Recognition of a DUF370 domain-containing protein by a minibinder

The site on this DUF370 domain-containing protein from Bacillota poses a mixed chemical problem. A strand offers backbone hydrogen bonds, a hydrophobic patch lies beside it, and lysines and arginines line the margins. A partner must cover the nonpolar surface while satisfying the polar groups that lose their water. All structures and binding outcomes here are computed, and none has been measured.

Target: MFLHLGGDYIIPSDQIIGVFDIKTAKALSTREFLKRTHSRNMHVNVAEDQIPKAFVVTNDKIYLSAIAGATLRRRCNFLSKSKFT

Starting binder, 93 residues: DDDDIDDILEFLLSLFNNKPSRAVEVLRGKYKVVIDSTDDDGDAIEFEIYDEDGDPIATIRVTRSSLDSLDSEDRRFILSFLADLLDFDLDEQ

Computed backbone of the complex, before any changes:
């Protein structure tokens, strides 16, 4: 199963550790994480010229997406939906 | 700190060993956290986090292998994020 992040970026769902709304970056610890991973060249700017709305954490990359976090979570929220249909 | 990380890891291990049969809702501080497991993997625990307004703010999917594959500082972020959101009591209960 795959998650579409926008543009040409599609990643296997099993690589995803977390999908975070960009507003979580208001927290100091999250800003420090994003700064550190940026300095480690782990960021993939999927949003390009747009303002990112979410960031997706995998084991080796952080994807900055212009797709809203709620939309990405709905695409990833297969556990709850599949169990209760 | 490392003690906080060890406590949340112990909590995660308990979830892996005693997986919930249904989604579990936890209300901690100003957040709602829904904890569930996947039947497909058998080893994944998923956290859905909602703010005070009911808006989803994060989804975190944890397996034993995904934690082991992370750089130690990246693992620390994920575990610290969960610990902070769950308002985890790091003093032993």
């Amino acid at each position: 199963m795959f998650l579409h992040l926008g543009g040409d970026y599609i990643i296997p769902s099993d690589q995803i550790i977390g999908v975070f709304d960009i507003k979580t970056a208001k927290a100091l610890s999250t800003r420090e994480f994003l700064k550190r991973t940026h300095s480690r060249n782990m960021h993939v700017n999927v949003a390009e010229d747009q303002i990112p709305k979410a960031f997706v954490v995998t084991n080796d990359k952080i994807y900055l997406s212009a797709i809203a976090g709620a939309t990405l979570r709905r695409r990833c929220n297969f556990l709850s939906k599949s169990k209760f249909t | 700190d490392d003690d906080d990380i060890d406590d949340i890891l112990e909590f995660l291990l308990s979830l892996f060993n005693n997986k919930p049969s249904r989604a579990v809702e936890v209300l901690r501080g100003k957040y709602k956290v829904v904890i569930d497991s996947t039947d497909d993997d058998g080893d994944a625990i998923e956290f859905e986090i909602y703010d005070e307004d009911g808006d989803p703010i994060a989804t975190i999917r944890v397996t034993r292998s995904s934690l082991d594959s992370l750089d130690s500082e990246d693992r620390r972020f994920i575990l610290s994020f969960l610990a902070d959101l769950l308002d985890f009591d790091l003093d032993e209960q």

Initially, the binder's fourth strand, residues 57 to 61, pairs with target Ile17, Val19 and Asp21. Its third helix lies against target Phe20 and Phe33, and several of its carboxylates meet the basic rim. Every replacement is made in the binder, and each mutant is built on and compared with the current lead, the best design so far.

1. For the Thr59→Leu mutant, the interface is predicted to bind better. Both residues, in the pairing strand, make a backbone hydrogen bond to target Val19 and rest against target Arg73, but leucine also reaches target Cys76. The longer, nonpolar side chain probably covers this surface more fully. Leu59 is carried forward.

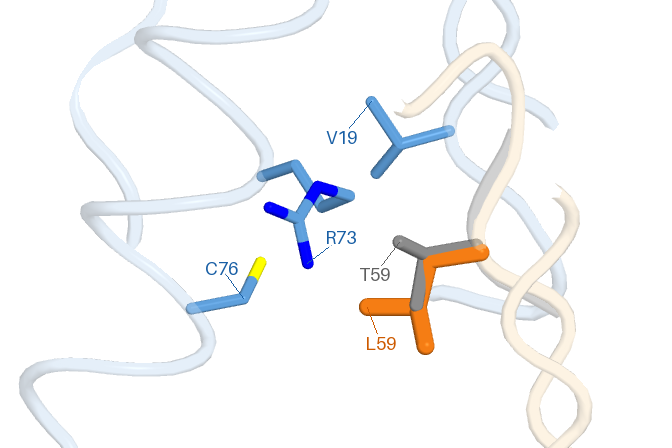
Thr59→Leu beside target Val19, Arg73 and Cys76, with the old side chain gray, the new one orange and target residues blue. These views use one predicted model apiece and draw its polar contacts as dashes; the text follows the consensus of the predictions, so the two can differ.

2. The mutant combining Glu48→Asp, Ile57→Val, Phe77→Leu and Leu85→Met looks about even with the current lead in the calculation. The shorter Asp48 loses a salt bridge to target Arg73, while Val57 keeps the strand pairing and gains a backbone hydrogen bond to that arginine. In the third helix, Leu77 trades target Phe20, Thr30 and Phe33 for Arg36, and Met85 reaches Phe20. The binder shifts, and gains may offset losses. None of these replacements is kept.

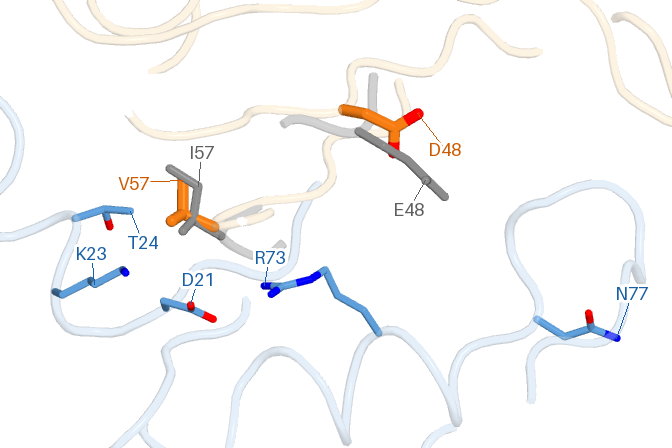
Ile57→Val and Glu48→Asp with target Asp21, Lys23, Thr24, Arg73 and Asn77.

3. With Ser66→Gln in place, the binder is predicted to underperform the current lead. Ser66, in the second helix, only grazes target Ile17; glutamine brushes Asp14, Ile16 and Asn59 as well, without a firm hold. The binder moves, gaining backbone hydrogen bonds to target Arg73 but losing the Glu48 salt bridge and the contacts of Leu59 with target Cys76 and Leu70 with target Asn59. That rearrangement may be the cost, and serine stays.

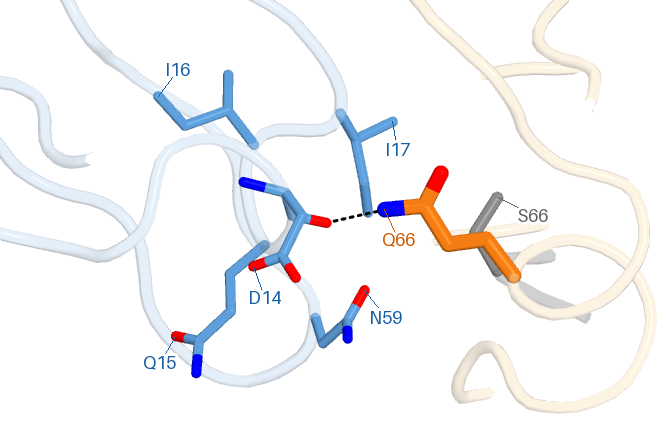
Ser66→Gln near target Asp14, Gln15, Ile16, Ile17 and Asn59.

4. Ser66→Asn appears to have no effect on predicted binding. Like serine, this shorter amide merely skims target Ile17. Binder Leu70 again loses target Asn59, so that loss alone is unlikely to explain the glutamine result. The lead is unchanged.

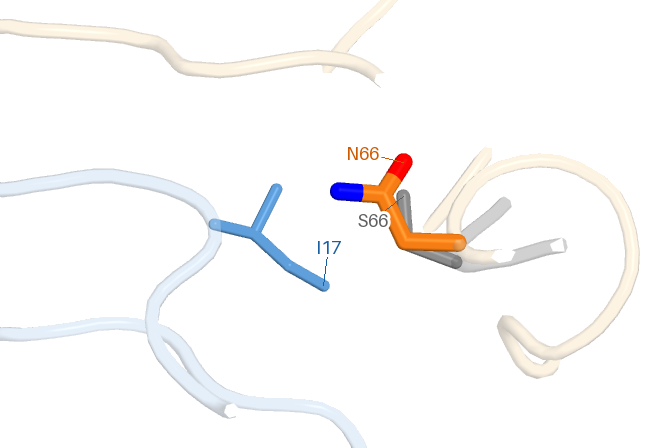
Ser66→Asn next to target Ile17.

5. The Asp39→Glu replacement leaves computed affinity about where it was. In the lead, this loop aspartate forms a salt bridge with target Lys81. Glutamate finds no lasting partner, although binder Glu48 gains a hydrogen bond to target Asn77. An exposed ion pair competes with water and may be worth little. Asp39 remains.

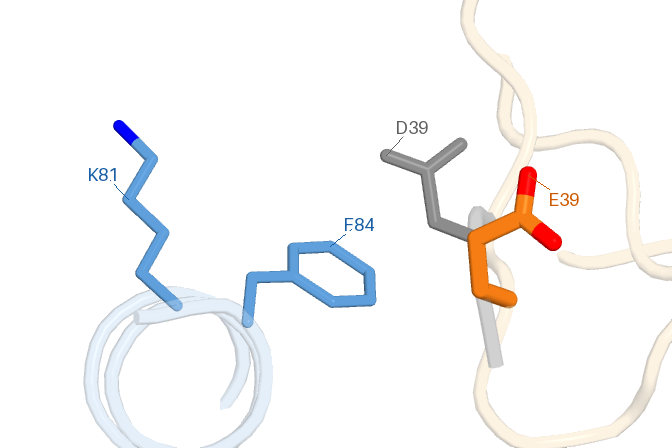
Asp39→Glu with target Lys81 and Phe84.

6. The Asp74→Asn mutant probably binds better, according to the model. Asp74, in the third helix, lies against target Phe33 and pairs with Arg40. Asparagine gives up the salt bridge, keeps Phe33, adds target Val57 and hydrogen-bonds to the backbone of target Thr58. Nearby, binder Asp71 gains contact with target Met42 and a backbone hydrogen bond to Asn59, while binder Glu73 settles against Arg40. A neutral amide is cheaper to bury than a carboxylate and can donate a hydrogen bond, which plausibly suits this hydrophobic spot. Asn74 joins the lead.

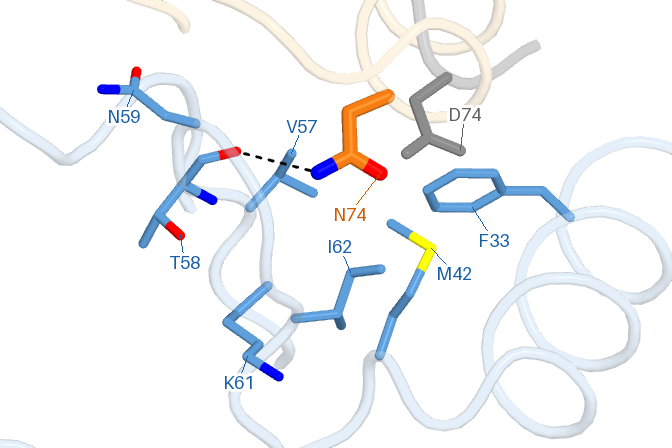
Asp74→Asn among target Phe33, Met42, Val57, Thr58, Asn59, Lys61 and Ile62.

7. For the mutant bearing Glu46→Ile, Leu59→Met, Ser66→Tyr and Phe77→Tyr, the interface is expected to bind no differently. Ile46 loses touch with target Phe78, and Met59 keeps the strand pairing while exchanging Phe78 for Cys76. Tyr66 lies against target Ile17 and hydrogen-bonds to Asn59, so a large side chain can fit there. As the binder shifts, Tyr77 leaves the hydrophobic patch for target Arg36 and Arg40, perhaps because its hydroxyl resists burial. The separate effects cannot be resolved, and the set is dropped.

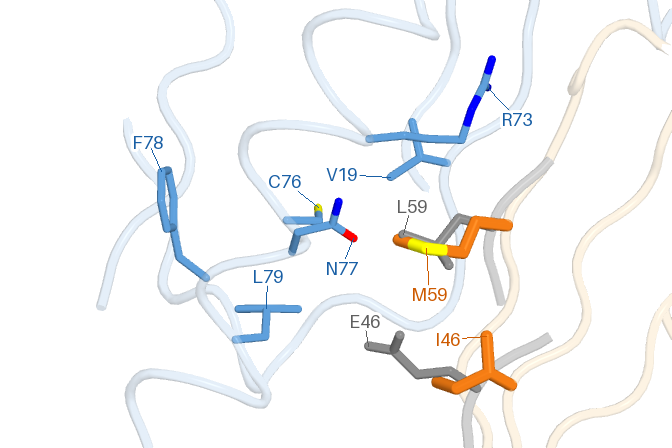
Leu59→Met and Glu46→Ile with target Val19, Arg73, Cys76, Asn77, Phe78 and Leu79.

8. The Asp41→Glu mutant looks like a draw in the prediction. This loop residue goes from faint contact with target Lys81 to equally faint contact with Ser13 and Asp14. Neither acid finds a firm partner, and the lead keeps aspartate.

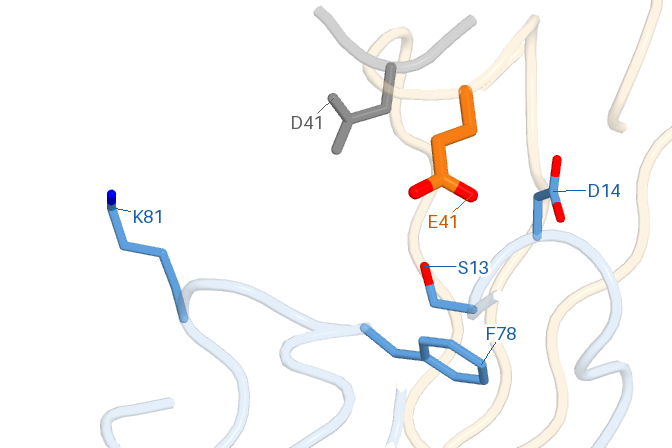
Asp41→Glu near target Ser13, Asp14, Phe78 and Lys81.

9. With Thr38→Gly in place, the modelled binder appears to match the current lead. Neither residue makes lasting contact with the target from this loop, so removing the side chain presumably takes nothing from the interface. Thr38 is retained.

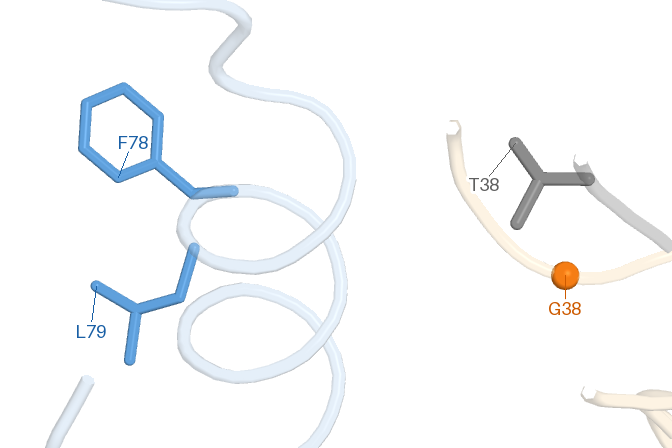
Thr38→Gly with target Phe78 and Leu79.

10. Ala58→Leu is predicted to impair binding. Both side chains extend from the pairing strand onto target Phe20, and leucine gains no further partner. The contacts alone do not explain the decline, though a bulky group may crowd a space that a methyl already fills. Alanine stays.

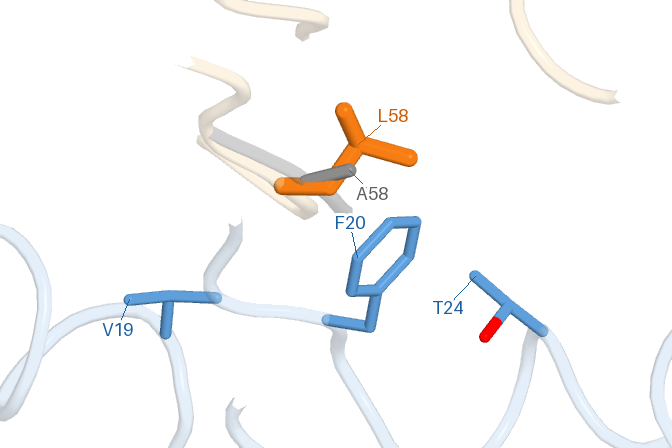
Ala58→Leu beside target Val19, Phe20 and Thr24.

11. The Ile57→His replacement spares predicted affinity without raising it. Histidine keeps the backbone hydrogen bond to target Asp21 and the contact with Thr24, but lets go of Lys23. The main chain, which both residues share, may matter most at this end of the strand. Ile57 remains.

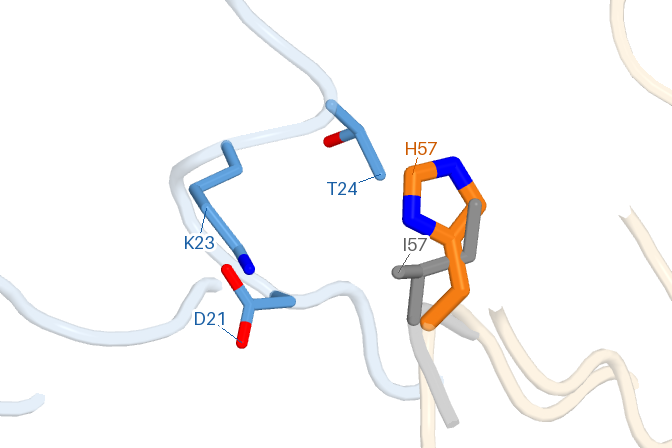
Ile57→His with target Asp21, Lys23 and Thr24.

12. The mutant carrying Asp36→Arg, Pro56→Glu, Leu67→Phe and Asp87→Ala probably binds better, as computed. Pro56, in the loop before the pairing strand, rests on target Ala70 and Arg73. Glu56 retains Arg73 and hydrogen-bonds to it through the backbone, as Ile57 now does too, while the Glu48 salt bridge is lost. Binder Val62 also gains target Ile17, and binder Glu73 gains Met42. The new Arg36 only grazes target Lys81, and positions 67 and 87 stay clear of the target. Glu56 is the most direct candidate for the gain, but no mutant isolates it. All four replacements are carried forward.

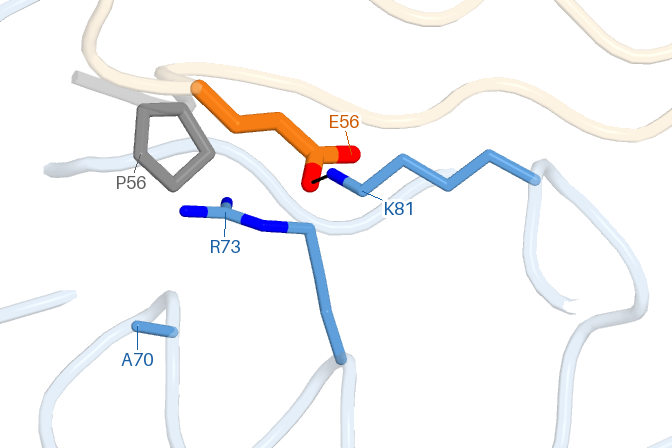
Pro56→Glu with target Ala70, Arg73 and Lys81.

13. For the Glu73→Asp mutant, predicted binding is essentially unchanged. Either acid, projecting from the third helix, forms salt bridges with target Arg36 and Arg40. The shorter one packs only against Arg36, giving up close contact with Thr37, Arg40 and Met42, which suggests that charge matters more here than reach. Glu73 is kept.

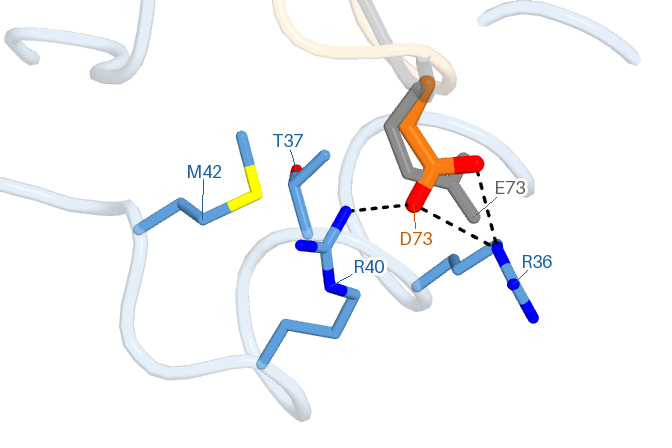
Glu73→Asp facing target Arg36, Thr37, Arg40 and Met42.

14. The mutant with Glu48→Lys, Ile57→Leu, Ile60→Trp and Phe77→Val looks like a large step backward in the model. Lys48 has no stable partner, and Leu57 keeps its backbone hydrogen bonds but loses target Thr24. Trp60, in the pairing strand, spreads from target Phe20 onto Ile17. Val77 holds only Phe33 and Arg40, where phenylalanine spans target Phe20, Thr30, Phe33, Phe55 and Val57. The binder shifts and its Asp51 loses a salt bridge to target Lys23. Disturbed hydrophobic packing is a likely cause, though no single replacement can be blamed. The lead stands.

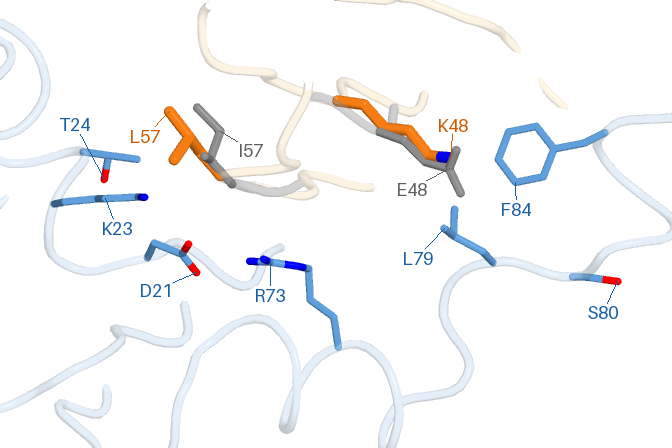
Ile57→Leu and Glu48→Lys with target Asp21, Lys23, Thr24, Arg73, Leu79, Ser80 and Phe84.

15. With Thr38→Leu in place, the binder is expected to equal the current lead. Leucine just brushes target Lys81, where threonine has no regular contact. Together with the glycine result, this suggests a position largely indifferent to size. The replacement is not kept.

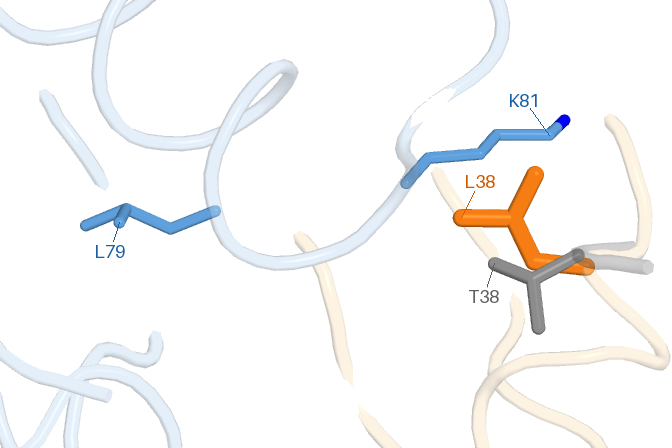
Thr38→Leu near target Leu79 and Lys81.

16. Together, Ile57→Tyr, Ile60→Val, Ser66→Ile and Phe77→Gln are predicted to impair binding severely. Tyr57 keeps the strand pairing but loses the hydrogen bond to target Arg73, Val60 still meets Phe20, and Ile66 makes no lasting contact. Polar Gln77 abandons the hydrophobic patch for target Arg36. The binder shifts, and its Val62 and Leu70 both release target Ile17. As in mutant 14, positions 57, 60 and 77 change together, so their shares of the loss are unknown. The set is discarded.

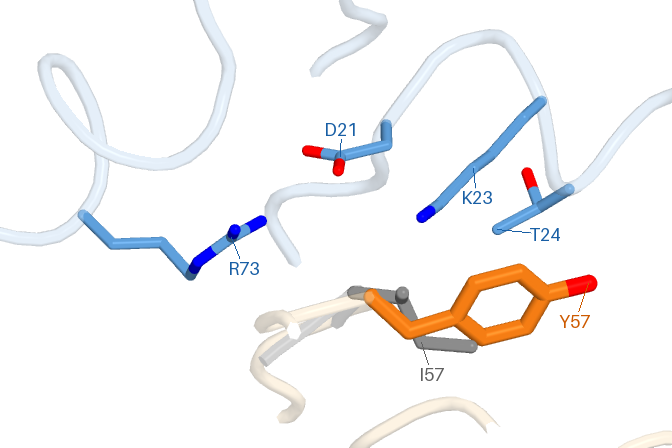
Ile57→Tyr with target Asp21, Lys23, Thr24 and Arg73.

The best design overall is mutant 12, which carries Asp36→Arg, Pro56→Glu, Thr59→Leu, Leu67→Phe, Asp74→Asn and Asp87→Ala. It is predicted to bind far better than the starting binder, and its interface is modelled with confidence.

Final binder: DDDDIDDILEFLLSLFNNKPSRAVEVLRGKYKVVIRSTDDDGDAIEFEIYDEDGDEIALIRVTRSSFDSLDSENRRFILSFLADLLAFDLDEQ

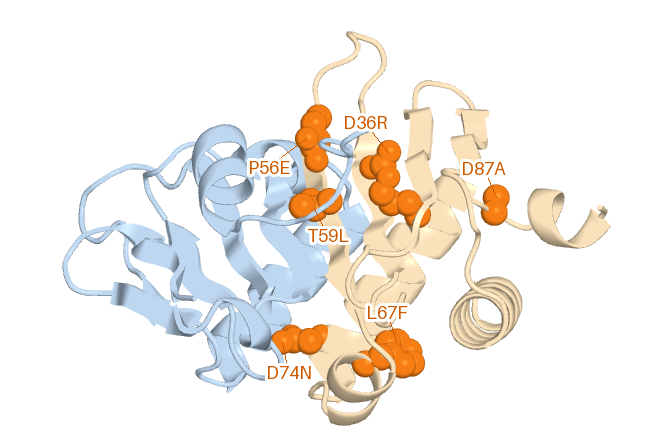
The final complex, with the target pale blue, the binder pale orange and side chains that differ from the start as orange spheres.

For this target, the predictions favor a binder strand that pairs through residues 57, 59 and 61 with target Asp21, Val19 and Ile17. Along it, they favor a small residue at 58, isoleucine at 60 against target Phe20, and leucine over threonine at 59, with the backbone at 56 and 57 engaging target Arg73. In the helix, they favor a neutral amide at 74 and retain Phe77, Ile78 and Phe81 over the hydrophobic patch. Every mutant that replaces Phe77 shifts the binder and none improves on the lead, although the leucine and tyrosine combinations hold level.

At the rim, either acid at binder position 73 serves target Arg36 and Arg40, and the tested replacements at loop positions 38, 39 and 41 make little difference. The predictions argue against leucine at 58, glutamine at 66, a carboxylate at 74, and remodelling positions 57, 60 and 77 at once.